Changing a nanobody's interface with Wag31

The nanobody studied here covers a mostly helical surface of the cell wall synthesis protein Wag31 from Mycolicibacterium sp. GF69. Acidic side chains, an arginine and several hydrophobic residues lie along one helix, and a stretch nearer the target's N terminus completes the site.

Target sequence: MADLERQLAEPRDAHDPGAGRHRLTAEEVHNVAFSKPPLFKRGYDEDEVDAFLERVETTLRDPSAAGGLKPADLDGLTFSKPPIGKRGYNEDEVDSFLRLIEIELTQRS

Starting nanobody: QVQLQESGGGLVQAGGSLRLSCAASGQTSSTNLMGWFRQAPGKEREFVALIFIKLGITYYADSVQGRFTISRDNAETTVYLQMNSLKPEDTAVYYCAADDPSSGRSFAEFAYWGQGTQVTVSS

Co-folded model of the target and the binder:
Amino acid sequence: MADLERQLAEPRDAHDPGAGRHRLTAEEVHNVAFSKPPLFKRGYDEDEVDAFLERVETTLRDPSAAGGLKPADLDGLTFSKPPIGKRGYNEDEVDSFLRLIEIELTQRS
Amino acid sequence: QVQLQESGGGLVQAGGSLRLSCAASGQTSSTNLMGWFRQAPGKEREFVALIFIKLGITYYADSVQGRFTISRDNAETTVYLQMNSLKPEDTAVYYCAADDPSSGRSFAEFAYWGQGTQVTVSS
């Protein structure tokens, strides 16, 4: 069943002017790389950001799964400062990426 | 503060093309997400396209998929919207927008807006 459905589905990436890509993909989330914070600023804890992004990837890969992320899960979302000796991820870049994630999740709701 | 300046609007026949530009100036180092919104007379402003500047990730409204392409220049200070296969329904004022996550604004709202550029598509 799953193999047949895959064989019958046309790739969304094929050139189709009326059905071009508008979605943030799990691969894009997997590959995102954030800069270090500016000098004398601490960023977000890398492990916390990475754990959240893994949940985003899982949601994007299996949109039908119960318990996936909803737009409301980003309300008030923030992350701890990194451990002493680590700078973390650039907060502005992470926050901007969270906005893109929220837009994607809203479109899927 | 960031200032946004749109250009490239105009009158075009259905099926035609236009290219909009948005030049960002000022303190742009925190501006990571830029894009385009549009507003037709008597309607609410609607999302058109977004780009995550540094990563090049693009995102489009369903109504423009396959017809519009958002891109950026090498200096990452100008964002473009290539609009192909234009329809009368695309007639609107097009606004450039940019985020400012450092201001503490909610994730749902962009901080900076241009003055708008008119696009009119005649049948």
């Amino acid at each position: 069943m799953a193999d047949l459905e895959r064989q019958l589905a046309e790739p969304r990436d094929a050139h189709d002017p009326g059905a071009g890509r508008h979605r943030l993909t799990a691969e894009e989330v997997h590959n995102v790389a954030f800069s270090k914070p500016p000098l004398f600023k601490r960023g977000y804890d890398e492990d916390e950001v990475d754990a959240f992004l893994e949940r985003v990837e899982t949601t994007l890969r299996d949109p039908s799964a119960a318990g996936g992320l909803k737009p409301a899960d980003l309300d008030g979302l923030t992350f701890s400062k990194p451990p002493i000796g680590k700078r973390g991820y650039n907060e502005d870049e992470v926050d901007s990426f969270l906005r893109l994630i929220e837009i994607e999740l809203t479109q899927r709701s | 503060q960031v200032q946004l300046q749109e250009s490239g609007g105009g009158l075009v026949q259905a099926g035609g093309s236009l290219r909009l530009s948005c030049a960002a100036s000022g303190q742009t180092s925190s501006t990571n997400l830029m894009g385009w919104f549009r507003q037709a007379p008597g309607k609410e402003r609607e999302f058109v396209a977004l780009i995550f500047i540094k990563l090049g990730i693009t995102y489009y409204a369903d109504s423009v998929q396959g017809r519009f392409t958002i891109s950026r220049d090498n200096a990452e200070t100008t964002v473009y919207l290539q609009m192909n296969s234009l329809k009368p329904e695309d007639t609107a004022v097009y606004y450039c927008a940019a985020d400012d996550p450092s201001s503490g604004r909610s994730f749902a709202e962009f901080a900076y807006w241009g003055q708008g550029t008119q696009v009119t598509v005649s049948s």

All structures and effects on binding described here are predicted by computation, and none has been measured. Each mutant is made from, and compared with, the best design so far, called the baseline. Residues belong to the nanobody unless identified as the target's.

1. L33Y replaces a CDR1 leucine that rests against target R99. The result is a large predicted loss. The mutant cannot be placed reliably on the target, so crowding by the larger ring is only a possible explanation.

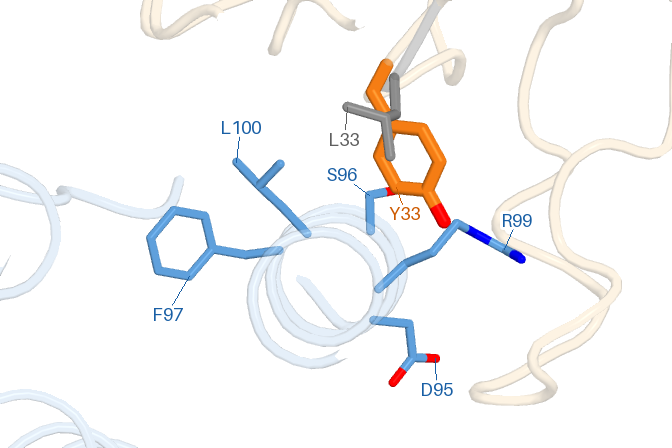
L33Y laid onto the earlier pose near target S96, R99 and L100, with the old side chain gray, the new one orange and target residues blue. Dashes in these pictures mark polar contacts in a single prediction; the text counts only contacts that most of the models share.

2. L33I exchanges the same leucine, beside target R99, for its isomer. The modelled interface deteriorates sharply, again with no dependable binding arrangement. Since isoleucine preserves size and hydrophobicity, the position probably depends on leucine's particular shape.

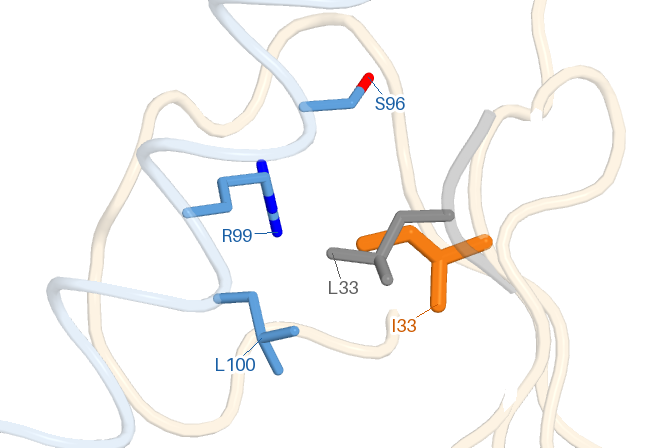
L33I with target S96, R99 and L100.

3. K54P removes a CDR2 lysine that lies against target E93 and forms a salt bridge with it. This change is predicted to strengthen binding and enters the baseline. Proline still touches target E93, and its restricted backbone may steady the loop enough to outweigh the lost charge pair.

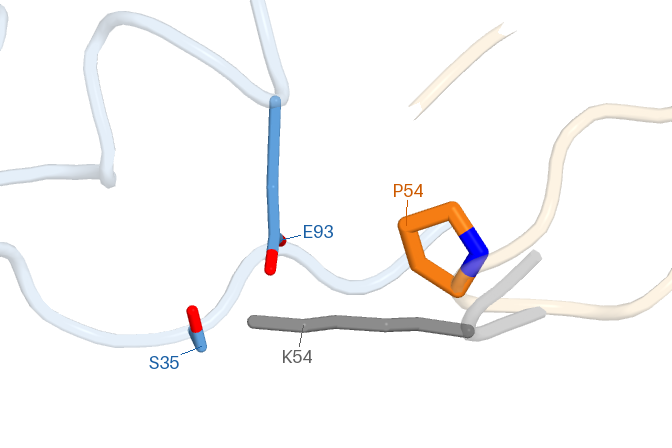
K54P with target S35 and E93.

4. D99Y + A108L alters CDR3, where D99 hydrogen-bonds to target S96 and touches target R99, while A108 has no consistent partner. The modelled interface improves, and both changes are carried forward. Y99 lies against the same two target residues, and L108 grazes target R99. S30 gains packing against target D92, although N32 loses its bond to that residue's backbone. The broad aromatic ring may cover the helix better, but this mutant does not separate the two changes.

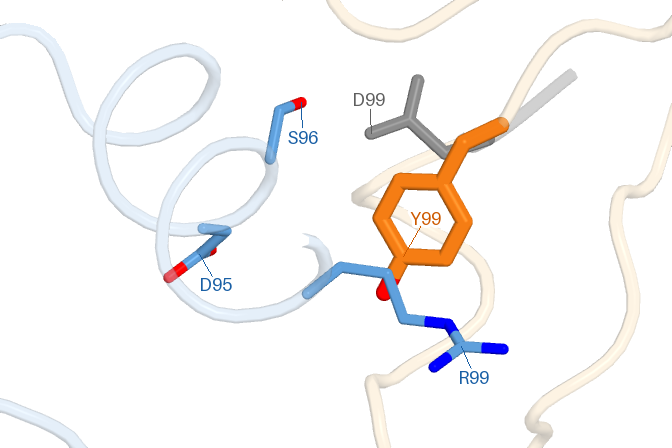
D99Y with target D95, S96 and R99.

5. Y99E puts an acid in place of the ring covering target S96 and R99. A large predicted loss follows. Glutamate hydrogen-bonds to the serine and forms a salt bridge with the arginine, but the nanobody shifts, and F52 and P54 lose contact with target E93. Aromatic packing appears to serve this position better than charge pairing.

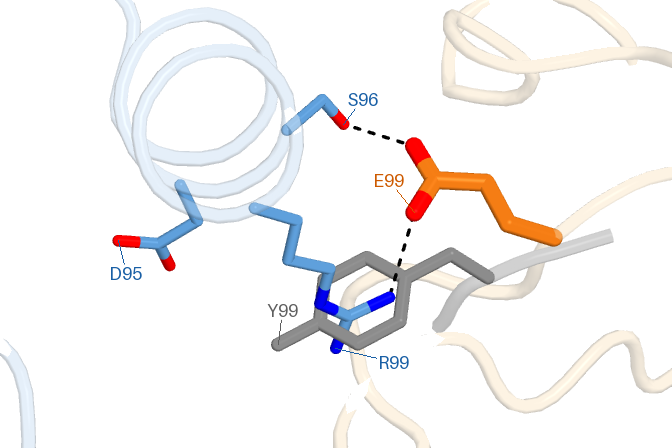
Y99E with target D95, S96 and R99.

6. F110Y adds a hydroxyl to the CDR3 ring that meets target I103. It is predicted to weaken binding greatly. Tyrosine keeps no stable contact with the target, perhaps because its polar tip is poorly accommodated at a hydrophobic spot.

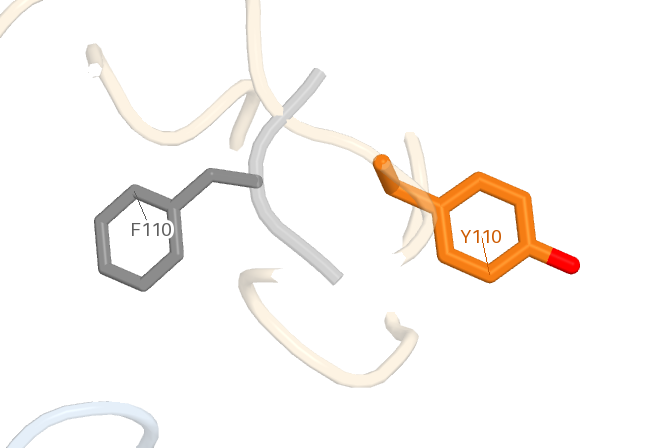
F110Y, with the old binder laid onto the new pose and no target residue near enough to draw.

7. S30G + I57E changes a CDR1 serine hydrogen-bonded to target D92 and a CDR2 isoleucine lying against target E28 and F97. The predicted loss is large, and no trustworthy placement emerges. Glycine cannot make the serine's side-chain bond, and glutamate would bring negative charge toward an acid, so either change could be responsible.

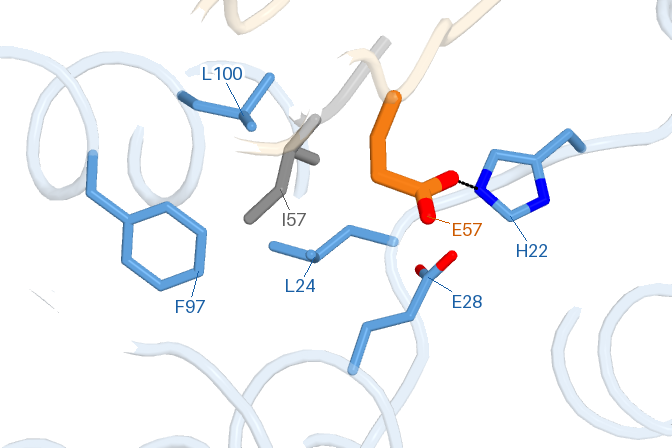
I57E with target E28, F97 and L100.

8. P54K restores the original lysine where proline touches target E93. The modelled interface deteriorates markedly. The nanobody moves, and the lysine only brushes that glutamate. This agrees with mutant 3 in suggesting that loop shape matters more here than an opposite charge.

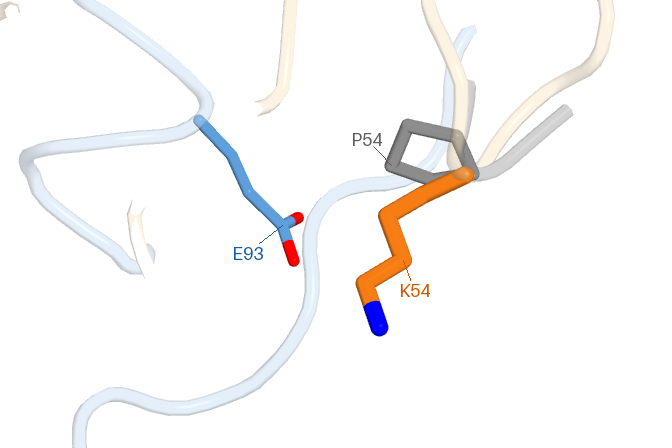
P54K near target E93, with the old binder laid onto the new pose.

9. F110Q substitutes a flexible amide for the ring against target I103. Binding is predicted to weaken greatly. Glutamine finds no lasting partner, the nanobody repositions, and F52 leaves target E93. Together with F110Y, this points to a need for a nonpolar side chain.

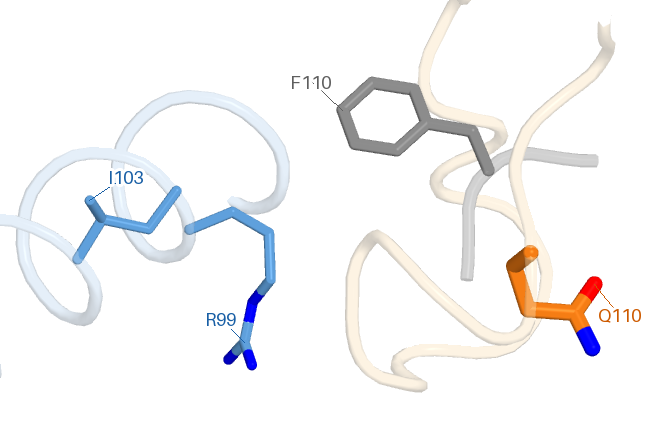
F110Q with target R99 and I103.

10. Y59F + P101K changes two loops. In CDR2, Y59 touches target R23, L100, I103, E104 and Q107 and hydrogen-bonds to the glutamate; in CDR3, P101 touches target D92. The pair gives a large predicted loss. F59 retains only target L100 and I103, while K101 forms a salt bridge with target D95 and a hydrogen bond to target Y44. The nanobody shifts, breaking the S30 bond to target D92 and the F52 contact with target E93. The new polar links apparently fail to compensate, though neither change can be blamed alone.

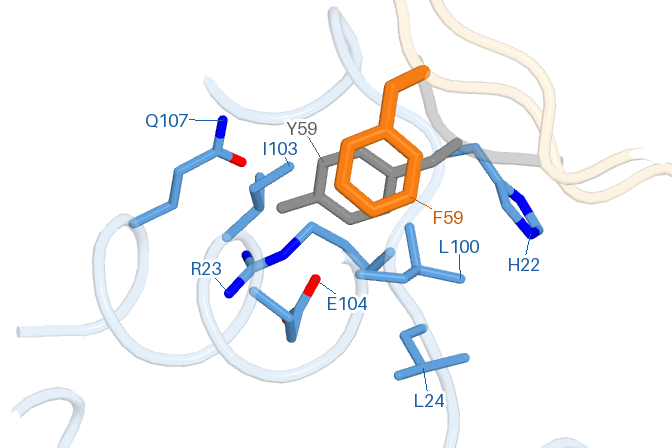
Y59F with target R23, L100, I103, E104 and Q107.

11. I57E + P101N replaces the isoleucine against target E28 and F97 and the proline against target D92. The modelled interface deteriorates severely. N101 hydrogen-bonds to target D92 and D95, but E57 sits near the like-charged target E28. S30 also loses target D92, and F52 loses target E93. Repulsion would fit both mutants containing I57E, although that change is never tested alone.

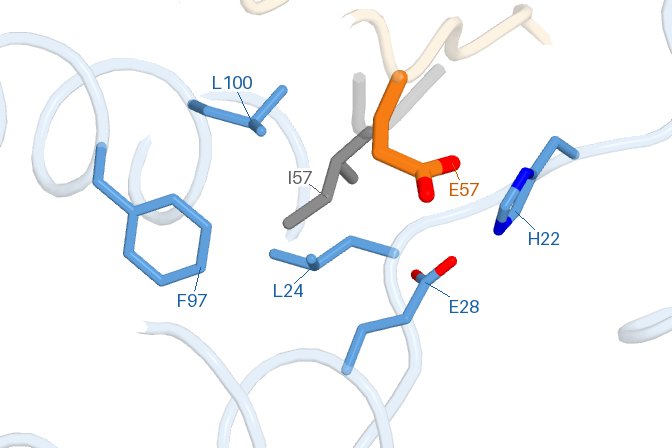
I57E with target H22, E28 and F97.

12. F52I removes a CDR2 ring that spans target E93, S96 and F97. The outcome is a predicted loss, though a less severe one. Isoleucine touches target S96, F97 and L100 in a shifted complex, where S30 parts from target D92 and N32 from target E93. The ring's reach probably helps hold the nanobody against the acidic start of the helix.

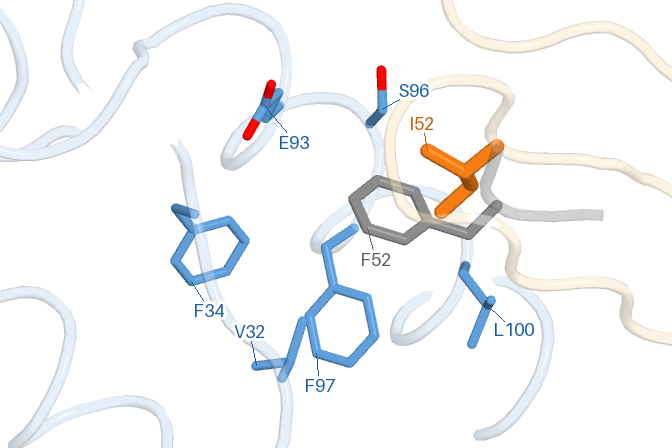
F52I with target E93, S96, F97 and L100.

13. Y59V shortens the tyrosine that hydrogen-bonds to target E104 and also meets target R23, L100, I103 and Q107. It brings a predicted gain and joins the baseline. Valine keeps contact with target L100 and E104. In the framework, F47 now reaches target I103, and the Y60 backbone hydrogen-bonds to target Q107. A smaller side chain may let these residues approach the helix, making the tyrosine's hydrogen bond dispensable.

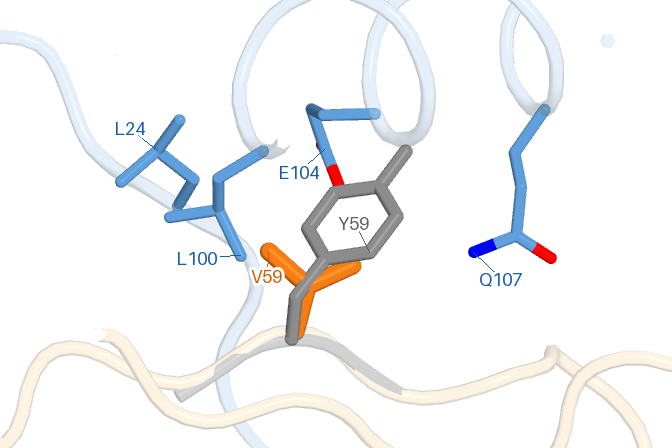
Y59V near target L100, E104 and Q107, with the old binder laid onto the new pose.

14. P101D introduces an acid where proline meets target D92. Predicted binding is about the same, and the baseline keeps proline. Aspartate touches target D95 and lies near the negative charges of both target D92 and D95. R105 loses its links to target L77, D95 and L98, while F110 gains target R99. The contacts do not readily explain why this costs so little.

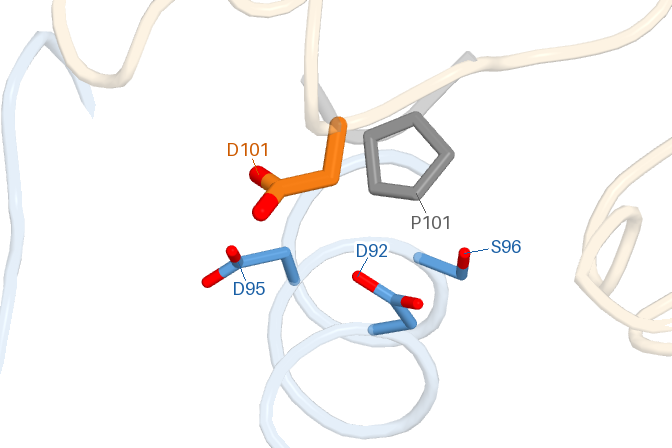
P101D with target D92, D95 and S96.

15. S106N enlarges a CDR3 serine that makes only glancing contact with target D75. The modelled interface neither improves nor deteriorates appreciably, so serine stays. The backbones of N106 and F107 gain hydrogen bonds to target R99 as that of L108 loses one, and F107 meets target E102. The loop seems to trade one arrangement for a comparable one.

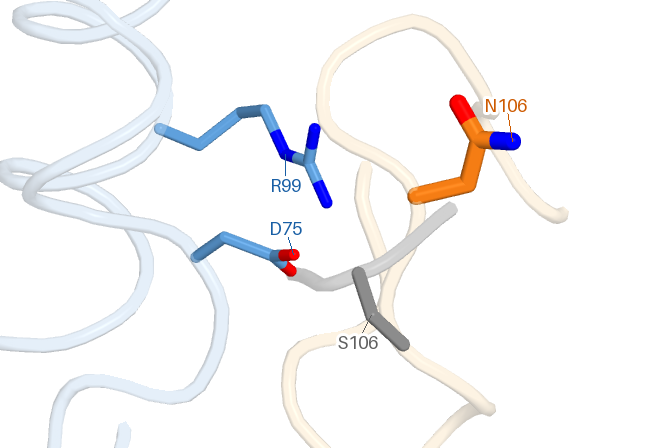
S106N with target D75 and R99.

16. R105K replaces a CDR3 arginine that forms a salt bridge with target D95, hydrogen-bonds to the backbone of target L77 and touches target L98. Predicted binding is essentially unchanged, and the baseline stands. Lysine merely skims target R99. As in mutant 14, the arginine's contacts appear to contribute less than their extent suggests.

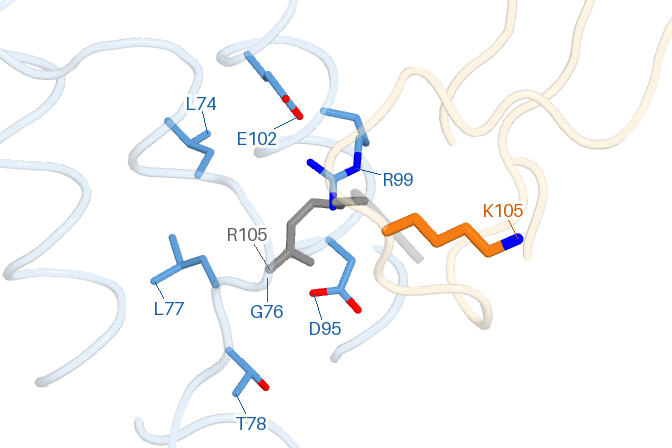
R105K with target L77, D95 and R99.

The best design is mutant 13, which carries K54P + Y59V + D99Y + A108L and shows a large predicted gain over the starting nanobody.

Final sequence: QVQLQESGGGLVQAGGSLRLSCAASGQTSSTNLMGWFRQAPGKEREFVALIFIPLGITVYADSVQGRFTISRDNAETTVYLQMNSLKPEDTAVYYCAAYDPSSGRSFLEFAYWGQGTQVTVSS

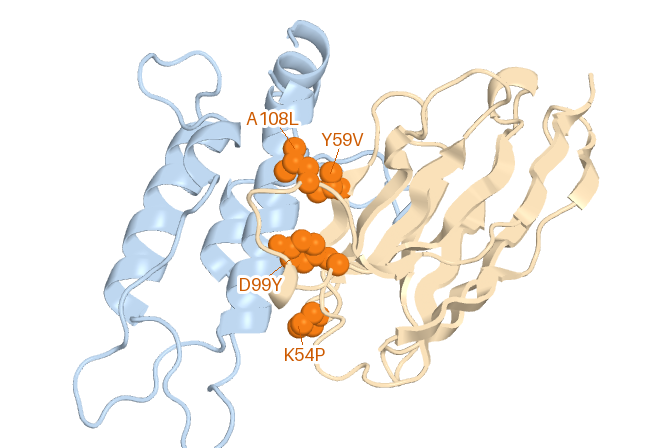
The final complex, with the target pale blue, the nanobody pale orange and the side chains that differ from the start as orange spheres.

Against this surface of Wag31, the predictions favor well-fitted nonpolar and aromatic side chains along the helix. These include leucine at 33 against target R99 and L100, phenylalanine at 52 across target E93, S96 and F97, tyrosine at 99 over target S96 and R99, and phenylalanine at 110 against target I103. They also favor proline at 54 and a compact valine at 59, which seems to admit framework contacts. S30, I57 and L108 belong to the best design, but their individual worth is untested. Positions 101, 105 and 106 tolerate the single changes tried.

The predictions argue against reshaping L33, removing the ring at 52, adding polarity at 110 and, less certainly, placing an acid at 57 near target E28. Although the target offers many charges, a salt bridge at 54 or 99 is predicted to be a poor substitute for the proline or the aromatic ring.